# Replacements in a minibinder against ribosomal protein S6

The target is the 30S ribosomal protein S6 from Annandia.

Target sequence: MRHYEIVIIFYTEVTSKITNIIKYYKKIIEQDKGKIHRLEYWGLRKLAYPIKKNNHAYYILINIEVCKKVMNDLKKDFKLNNSIIRNLIIKKKKPCIKNSFIL

Starting binder sequence: GIEANFPGFRVRVSNIKGKHAKAIIEDEDEEFPAEAELDPDDPNFFSVEVDIDGIFHRFYVPKDQ

A model of the two together, with the target as the first chain:
Amino acid sequence: MRHYEIVIIFYTEVTSKITNIIKYYKKIIEQDKGKIHRLEYWGLRKLAYPIKKNNHAYYILINIEVCKKVMNDLKKDFKLNNSIIRNLIIKKKKPCIKNSFIL
Amino acid sequence: GIEANFPGFRVRVSNIKGKHAKAIIEDEDEEFPAEAELDPDDPNFFSVEVDIDGIFHRFYVPKDQ
């Protein structure tokens, strides 16, 4: 099991679908004994530059714990999901609840 | 008060006193009382946190429209 932090960036037109999209990914994660540790709802944010002719997007941050196979499946699904403009995935050593020192 | 909608949730912020406020997070079934704090990294937002079924949820609620 590995820890990942994922920023998912959605088209503004699909905000009504985001709840169901999160439920869909939650089912995939939990079906294979994965866990969601944190969900952050950043909301509509202005982009520093247009992405696919959009000036705003809806940001969700999620911290998960899944095996590498499930993470690879999620990456493929994100790319095929027409509601997602972009995603950023960072592998982490453990879920972050507090700020940590940099050694 | 301040109100914002998020996927599956409505968040209301009230009783603002300096950097602190009260909040209520509502899904389709129930309401969750929560504390709100002005985000130290972006004071245009209140940060509202709650633990629901072992998952930490954080909502960034715009302070002004």
């Amino acid at each position: 099991m590995r820890h990942y932090e994922i920023v998912i960036i959605f088209y503004t037109e699909v905000t009504s679908k985001i709840t169901n999209i999160i439920k869909y990914y939650k089912k995939i994660i939990e079906q294979d004994k994965g866990k969601i540790h944190r969900l952050e709802y950043w909301g509509l944010r202005k982009l520093a530059y247009p992405i696919k002719k959009n000036n705003h997007a809806y940001y969700i941050l999620i911290n998960i714990e899944v095996c590498k196979k499930v993470m690879n499946d999620l990456k493929k699904d994100f790319k095929l999901n027409n509601s997602i403009i972009r995603n950023l995935i960072i592998k982490k050593k453990k879920p972050c609840i507090k700020n940590s020192f940099i050694l | 008060g301040i109100e914002a909608n998020f996927p599956g949730f409505r968040v209301r912020v009230s009783n603002i006193k300096g950097k602190h406020a009260k909040a209520i997070i509502e899904d389709e079934d129930e309401e969750f009382p929560a504390e709100a704090e002005l985000d130290p990294d972006d004071p245009n937002f209140f940060s509202v946190e709650v633990d629901i079924d072992g998952i930490f949820h954080r909502f960034y609620v715009p302070k002004d429209q």

All structures and binding effects here are computed predictions, so experiments might show something different.

## The paired strands

Problem 1: In the binder, Phe9 packs against target Tyr41, Ile55 against target Ile36 and Arg38, and His57 against target Leu39 and Tyr41. Binder Tyr60 pairs its backbone with target Tyr41 and rests on Trp42. Summarise the predicted binding consequence of Phe9→Val/Ile55→Met/His57→Arg/Tyr60→Arg.

Solution: Greatly reduced predicted binding, so the starting design remains the current lead. No reliable complex emerges. Removing three aromatic rings may strip away too much packing, but no single replacement can be blamed.

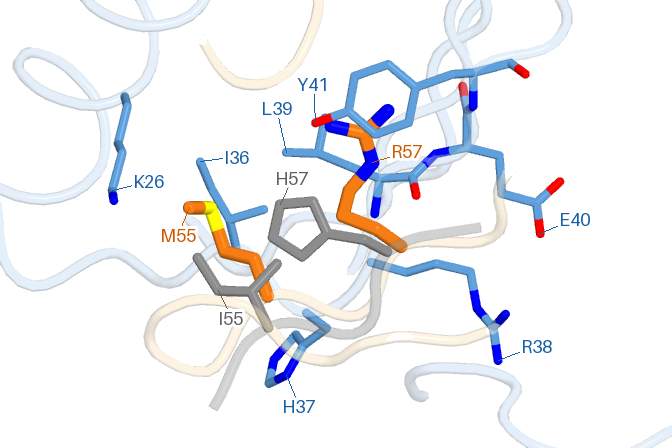
Ile55→Met/His57→Arg laid onto the earlier design's pose near target Ile36 to Tyr41, with old side chains gray, new ones orange and target residues blue. These views use one predicted model apiece and draw its polar contacts as dashes; the description keeps to bonds found in a majority of the models.

Problem 2: Binder Glu31 lies in a strand and makes no lasting target contact. Is complex formation predicted to be favoured or disfavoured by Glu31→Pro?

Solution: Disfavoured in the model. Pro31 also stays clear of the target, so contacts do not explain the result. Proline lacks a backbone NH and may disturb the binder's own sheet.

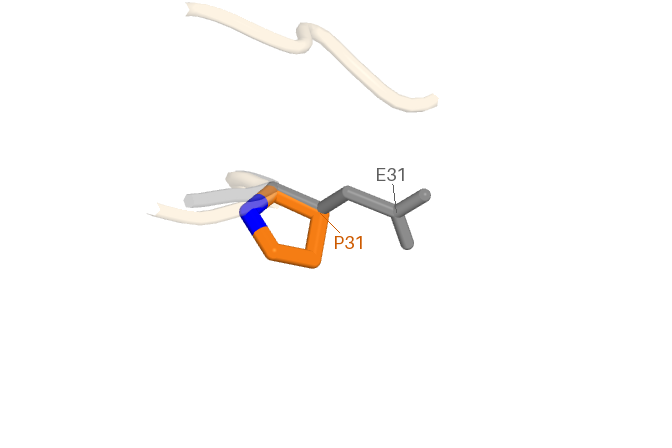
Glu31→Pro, with no target residue close enough to draw.

Problem 3: Binder Ile55 sits against target Ile36 and Arg38. Is Ile55→Tyr expected to weaken or strengthen the binder's grip?

Solution: It is expected to weaken it. Tyr55 touches target Ile36, His37 and Leu39 but leaves Arg38, which forms a salt bridge with binder Glu49. Compact, branched isoleucine may fit here better than a large ring.

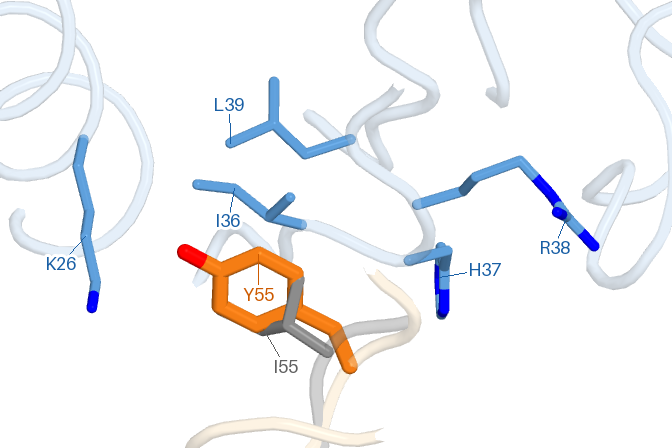
Ile55→Tyr beside target Ile36, His37, Arg38 and Leu39.

## Around target Tyr41 and Arg45

Problem 4: Binder Phe6 packs against target Tyr41, and binder Phe45 against target Arg45. Binder Arg58, close to target Arg38, forms a salt bridge with target Glu40 and backbone hydrogen bonds with Leu39 and Tyr41. Does Phe6→Ser/Phe45→Leu/Arg58→Gln show enhanced predicted affinity over the current lead?

Solution: No, predicted affinity is sharply diminished. Ser6 only grazes the target and Leu45 loses contact. Gln58 hydrogen-bonds to target Arg38 but cannot keep the salt bridge, and binder Tyr60 loses its backbone bond. These losses probably outweigh relief from having two arginines close together.

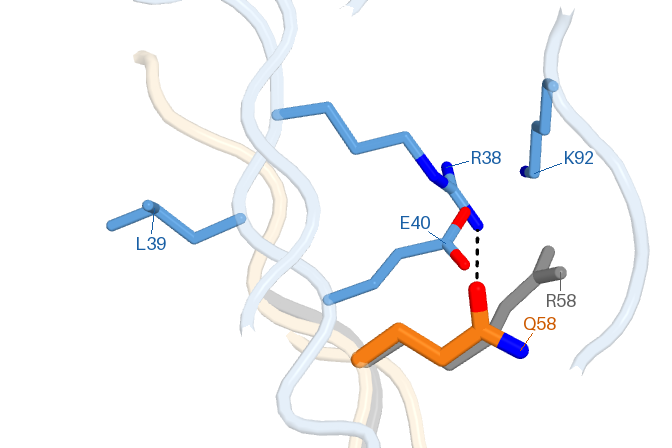
Arg58→Gln near target Arg38, Leu39 and Glu40, with the old binder laid onto the new pose.

Problem 5: Binder Phe6, Phe45 and Tyr60 rest on target Tyr41, Arg45 and Trp42, respectively. After Phe6→Met/Phe45→Gln/Tyr60→Arg, how well is the binder predicted to bind?

Solution: Probably far less well than before. Arg60 keeps the old contacts and adds a salt bridge to target Glu40, but Met6 and binder Pro7 leave target Tyr41, and Gln45 makes no lasting contact. The new charge pair apparently cannot repay the lost packing.

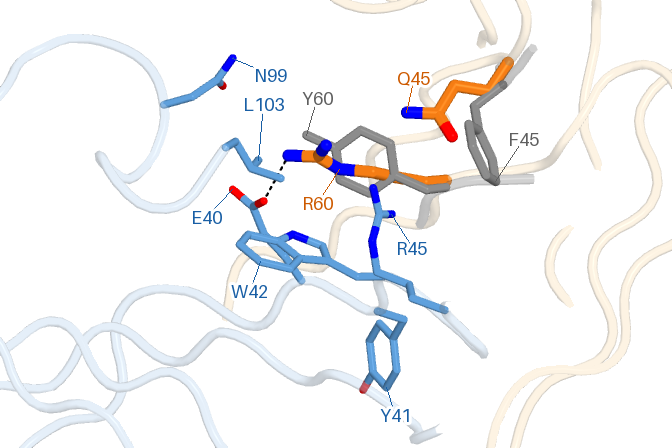
Tyr60→Arg/Phe45→Gln near target Glu40, Tyr41, Trp42 and Arg45.

Problem 6: Binder Phe9 touches target Tyr41, binder Ile55 touches target Ile36 and Arg38, and binder Arg58 bridges to target Glu40. Does Phe9→Trp/Ile55→Thr/Arg58→Gly hurt predicted binding?

Solution: Yes, it hurts predicted binding severely. Trp9 and Thr55 gain hydrogen bonds to target Tyr41 and the Ile36 backbone, respectively, but Thr55 leaves Arg38 and Gly58 keeps only backbone pairing. Losing the salt bridge, along with glycine's poor strand-forming tendency, may contribute.

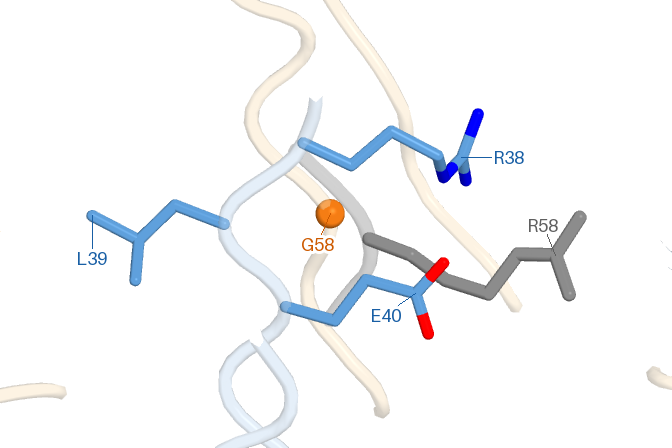
Arg58→Gly opposite target Arg38, Leu39 and Glu40.

## The binder's sheet and the loop at target Thr19

Problem 7: Binder Ser47, in a strand, has no steady target contact. Summarise the predicted binding consequence of Ser47→Leu.

Solution: Enhanced predicted binding, and this design becomes the current lead. Leu47 makes no steady contact either, so the interface offers no explanation. Leucine might improve packing within the binder.

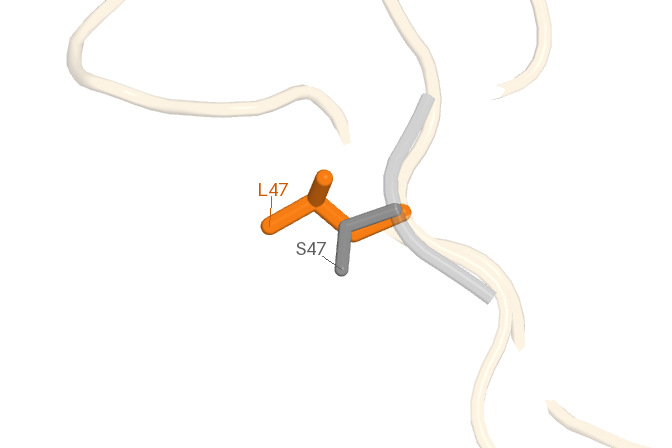
Ser47→Leu, with no target residue near enough to show.

Problem 8: Binder Asn5 brushes target Tyr58, while binder Ile55 packs against target Ile36 and Arg38, and binder Tyr60 against target Trp42. Is modelled complex formation favoured or disfavoured by Asn5→Leu/Ile55→Leu/Tyr60→Phe?

Solution: Disfavoured in the model. Leu5 remains peripheral, Leu55 adds target His37 and Leu39, and Phe60 adds target Glu40. Touching more residues need not mean fitting better, and the cause is unclear.

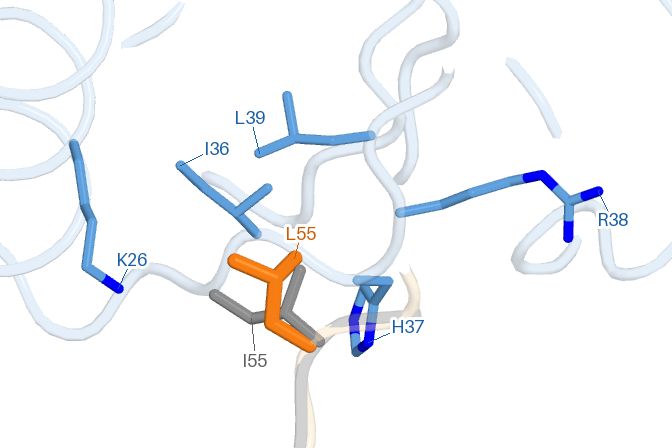
Ile55→Leu against target Ile36, His37, Arg38 and Leu39.

Problem 9: The backbone of binder Gly8, in a loop, hydrogen-bonds to target Thr19. Binder Phe56 pairs with the backbone of target His37 and Leu39 and covers Arg38, while binder Phe59 touches target Tyr41. Is Gly8→Val/Phe56→Tyr/Phe59→Tyr expected to weaken or strengthen the grip?

Solution: It is expected to weaken it greatly. Both tyrosines preserve the old contacts, but Val8 trades the hydrogen bond for packing. Binder Pro7 stops packing on target Thr19, and binder Ile55 on target Arg38. The loop may need glycine's flexibility, though the added hydroxyls could also matter.

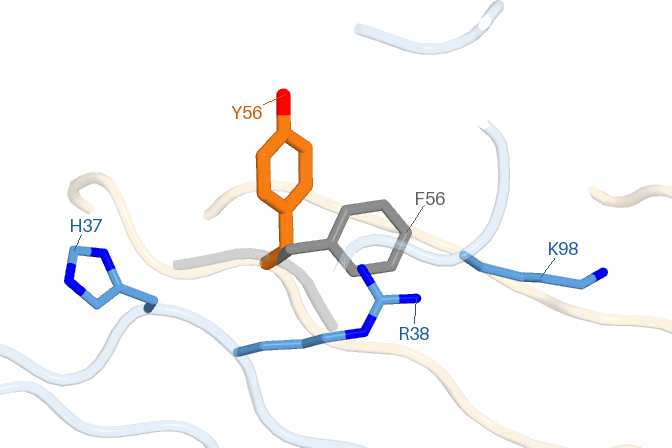
Phe56→Tyr beside target His37 and Arg38.

Problem 10: Binder Phe6 and Phe9 contact target Tyr41, binder Phe45 contacts target Arg45, and binder Gly54 skims target Ile36 and His37. Does Phe6→Leu/Phe9→Met/Phe45→Trp/Gly54→Leu enhance predicted affinity over the current lead?

Solution: No, predicted affinity is much diminished. Leu6 shifts to target Tyr58, Met9 and Leu54 make only glancing contact, and Trp45 stays on target Arg45. Binder Gly8 loses its hydrogen bond, while binder Glu28 gains a salt bridge to target Lys23. Thinner packing around target Tyr41 is a plausible cause.

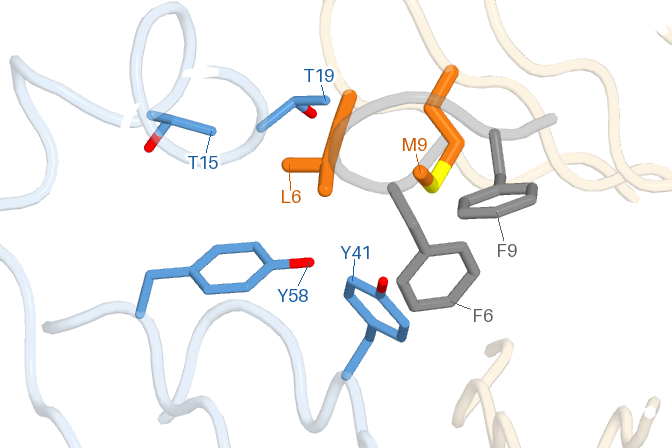
Phe6→Leu/Phe9→Met near target Thr19, Tyr41 and Tyr58.

Problem 11: In the current lead, Phe6 and His57 pack against target Tyr41, with His57 also hydrogen-bonding to it. Binder Pro7 nestles among target Ile18, Thr19 and Tyr58. After Phe6→Ile/Pro7→Val/His57→Ile, how well is the binder predicted to bind?

Solution: Probably much less well. All three new side chains touch target Tyr41, but the histidine's hydrogen bond is gone, and binder Phe9 and Phe45 lose their packing. Branched side chains may seat the binder less snugly than the rings do.

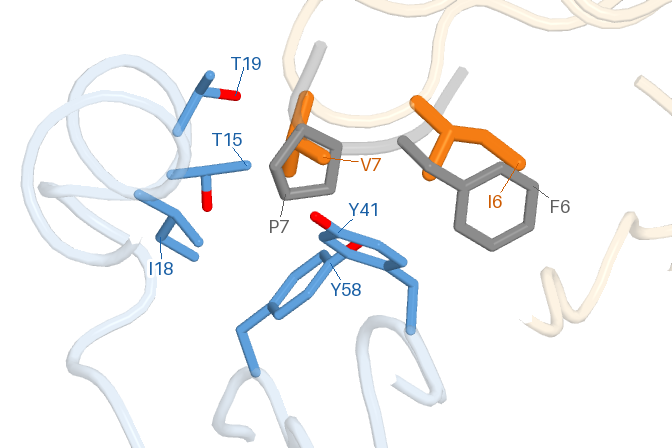
Pro7→Val/Phe6→Ile among target Ile18, Thr19, Tyr41 and Tyr58.

## The target's strand edge and its surroundings

Problem 12: Binder Phe45, Arg58, Phe59 and Tyr60 meet target Arg45, Glu40, Tyr41 and Trp42, respectively. Does Phe45→Leu/Arg58→Thr/Phe59→Leu/Tyr60→Phe hurt predicted binding?

Solution: Yes, the predicted damage is large. Leu59 and Phe60 keep their packing, but Phe60 loses the backbone bond to target Tyr41, and Leu45 loses contact. Thr58 hydrogen-bonds to target Arg38 and gives up the Glu40 salt bridge. As in design 4, these combined losses may be responsible, even though binder Glu49 now bridges to target Arg38.

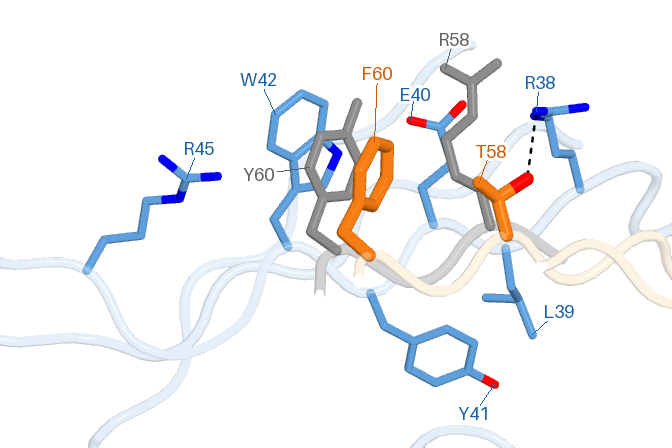
Arg58→Thr/Tyr60→Phe along target Arg38 to Trp42.

Problem 13: Binder Asp29 and Lys63 lie in loops and Glu35 in a strand, all without lasting target contact. Summarise the predicted binding consequence of Asp29→Lys/Glu35→Lys/Lys63→Val.

Solution: Enhanced predicted binding, making this the current lead. Lys29 and Val63 remain uninvolved, while Lys35 and binder Glu37 and Glu49 pack against target Phe101. This patch may help, as may reduced charge repulsion within the acidic binder, but the effects cannot be separated.

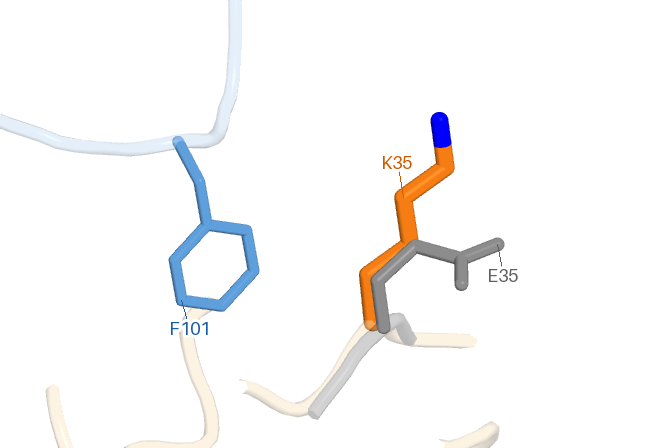
Glu35→Lys beside target Phe101.

Problem 14: Binder His57 packs against target Leu39 and Tyr41, whereas binder Glu3, Ile25 and Asp41 make no steady contact. Is modelled complex formation favoured or disfavoured by Glu3→Arg/Ile25→Val/Asp41→Asn/His57→Phe?

Solution: Favoured in the model, so all four replacements enter the current lead. Only Phe57 touches the target, again at Leu39 and Tyr41, where a nonpolar ring plausibly suits the hydrophobic surface. The others may still share the credit. Binder Pro7 swaps packing on target Thr19 for a backbone hydrogen bond, and binder Glu37 and Glu49 leave target Phe101.

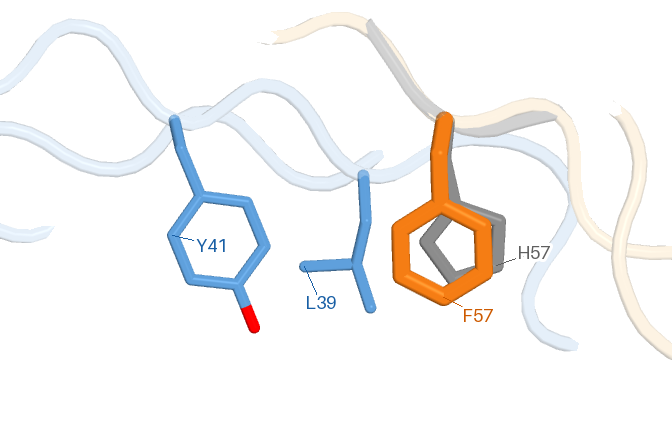
His57→Phe against target Leu39 and Tyr41.

Problem 15: Binder Pro7 now packs among target Ile18, Tyr41 and Tyr58. Binder Ile55 lies on target Ile36, Arg38 and Leu39, and binder Tyr60 on target Trp42. Is Pro7→Tyr/Ile55→Arg/Tyr60→Phe expected to weaken or strengthen the grip?

Solution: It is expected to weaken it drastically, and no dependable pose is found. Tyrosine may be too bulky for the proline's niche, and Arg55 would bring positive charge beside target Arg38.

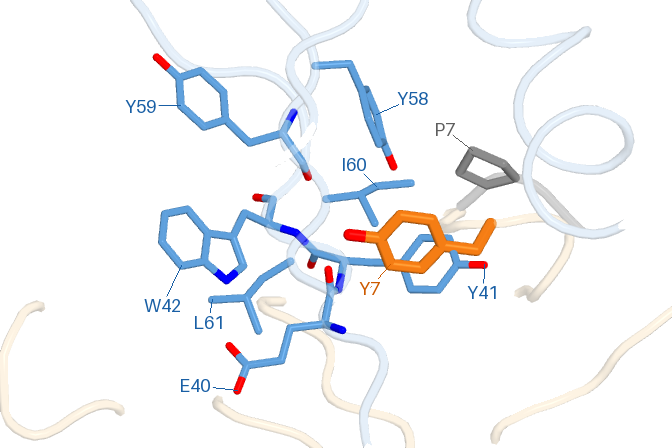
Pro7→Tyr laid onto the earlier design's pose, near target Tyr41, Trp42 and Tyr58.

Problem 16: Binder Phe6 touches target Tyr41, binder Phe45 touches target Arg45, and binder Gly54 and Ile55 lie by target Ile36. Does Phe6→Gln/Phe45→Tyr/Gly54→Leu/Ile55→Phe enhance predicted affinity over the current lead?

Solution: No, predicted affinity is greatly diminished, with no trustworthy complex to inspect. Losing the Phe6 ring or crowding the turn at binder positions 54 and 55 could each contribute.

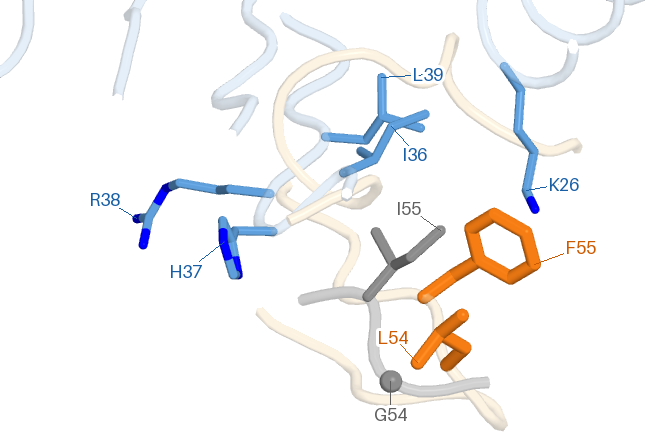
Ile55→Phe/Gly54→Leu laid onto the earlier design's pose, near target Ile36 to Leu39.

Problem 17: Binder Phe45 rests on target Arg45, binder Phe57 on target Leu39 and Tyr41, and binder Tyr60 on target Trp42. After Phe45→Tyr/Phe57→Tyr/Tyr60→Arg, how well is the binder predicted to bind?

Solution: Probably less well than before. Tyr57 and Arg60 keep the old contacts, but Tyr45 disengages and binder Pro7 loses its bond to target Thr19. Arg60 sits near target Arg45, so repulsion may add to the cost.

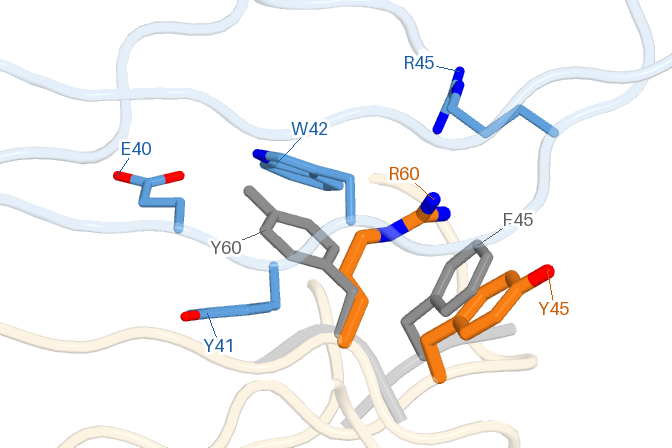
Tyr60→Arg/Phe45→Tyr near target Glu40, Tyr41, Trp42 and Arg45.

## What the target wants

Design 14 is best overall and is predicted to bind far better than the start. It carries Glu3→Arg/Ile25→Val/Asp29→Lys/Glu35→Lys/Asp41→Asn/Ser47→Leu/His57→Phe/Lys63→Val.

Final binder sequence: GIRANFPGFRVRVSNIKGKHAKAIVEDEKEEFPAKAELDPNDPNFFLVEVDIDGIFFRFYVPVDQ

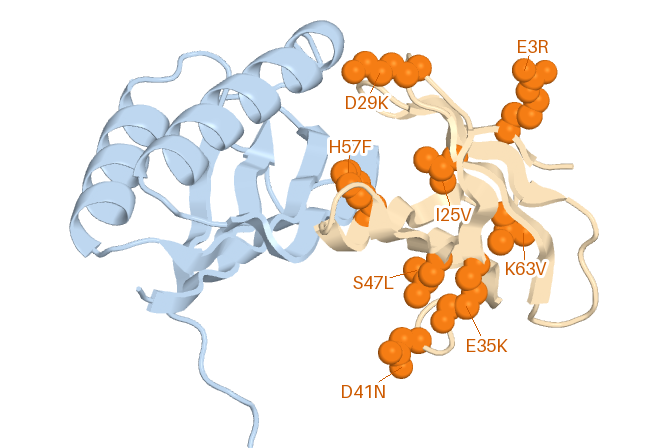
The final complex, with the target pale blue, the binder pale orange and side chains that differ from the start as orange spheres.

The predictions favour a binder strand whose positions 56, 58 and 60 pair with the backbone of target His37, Leu39 and Tyr41. Along it, they favour binder Ile55 against target Ile36, Phe56 over target Arg38, Arg58 bridging to target Glu40, and Tyr60 on target Trp42. Target Tyr41 is the hub, surrounded by phenylalanines at binder positions 6, 9, 57 and 59. Binder Pro7 and Gly8 provide a compact loop at target Thr19, and binder Phe45 covers target Arg45.

The predictions disfavour stripping rings from around target Tyr41, removing binder Arg58, enlarging binder positions 7, 8, 54 or 55, and placing proline in the strand at binder position 31. Most of these preferences are inferred from grouped replacements and remain tentative. The gains in the models come from designs that preserve the central contacts and mainly alter the binder around them.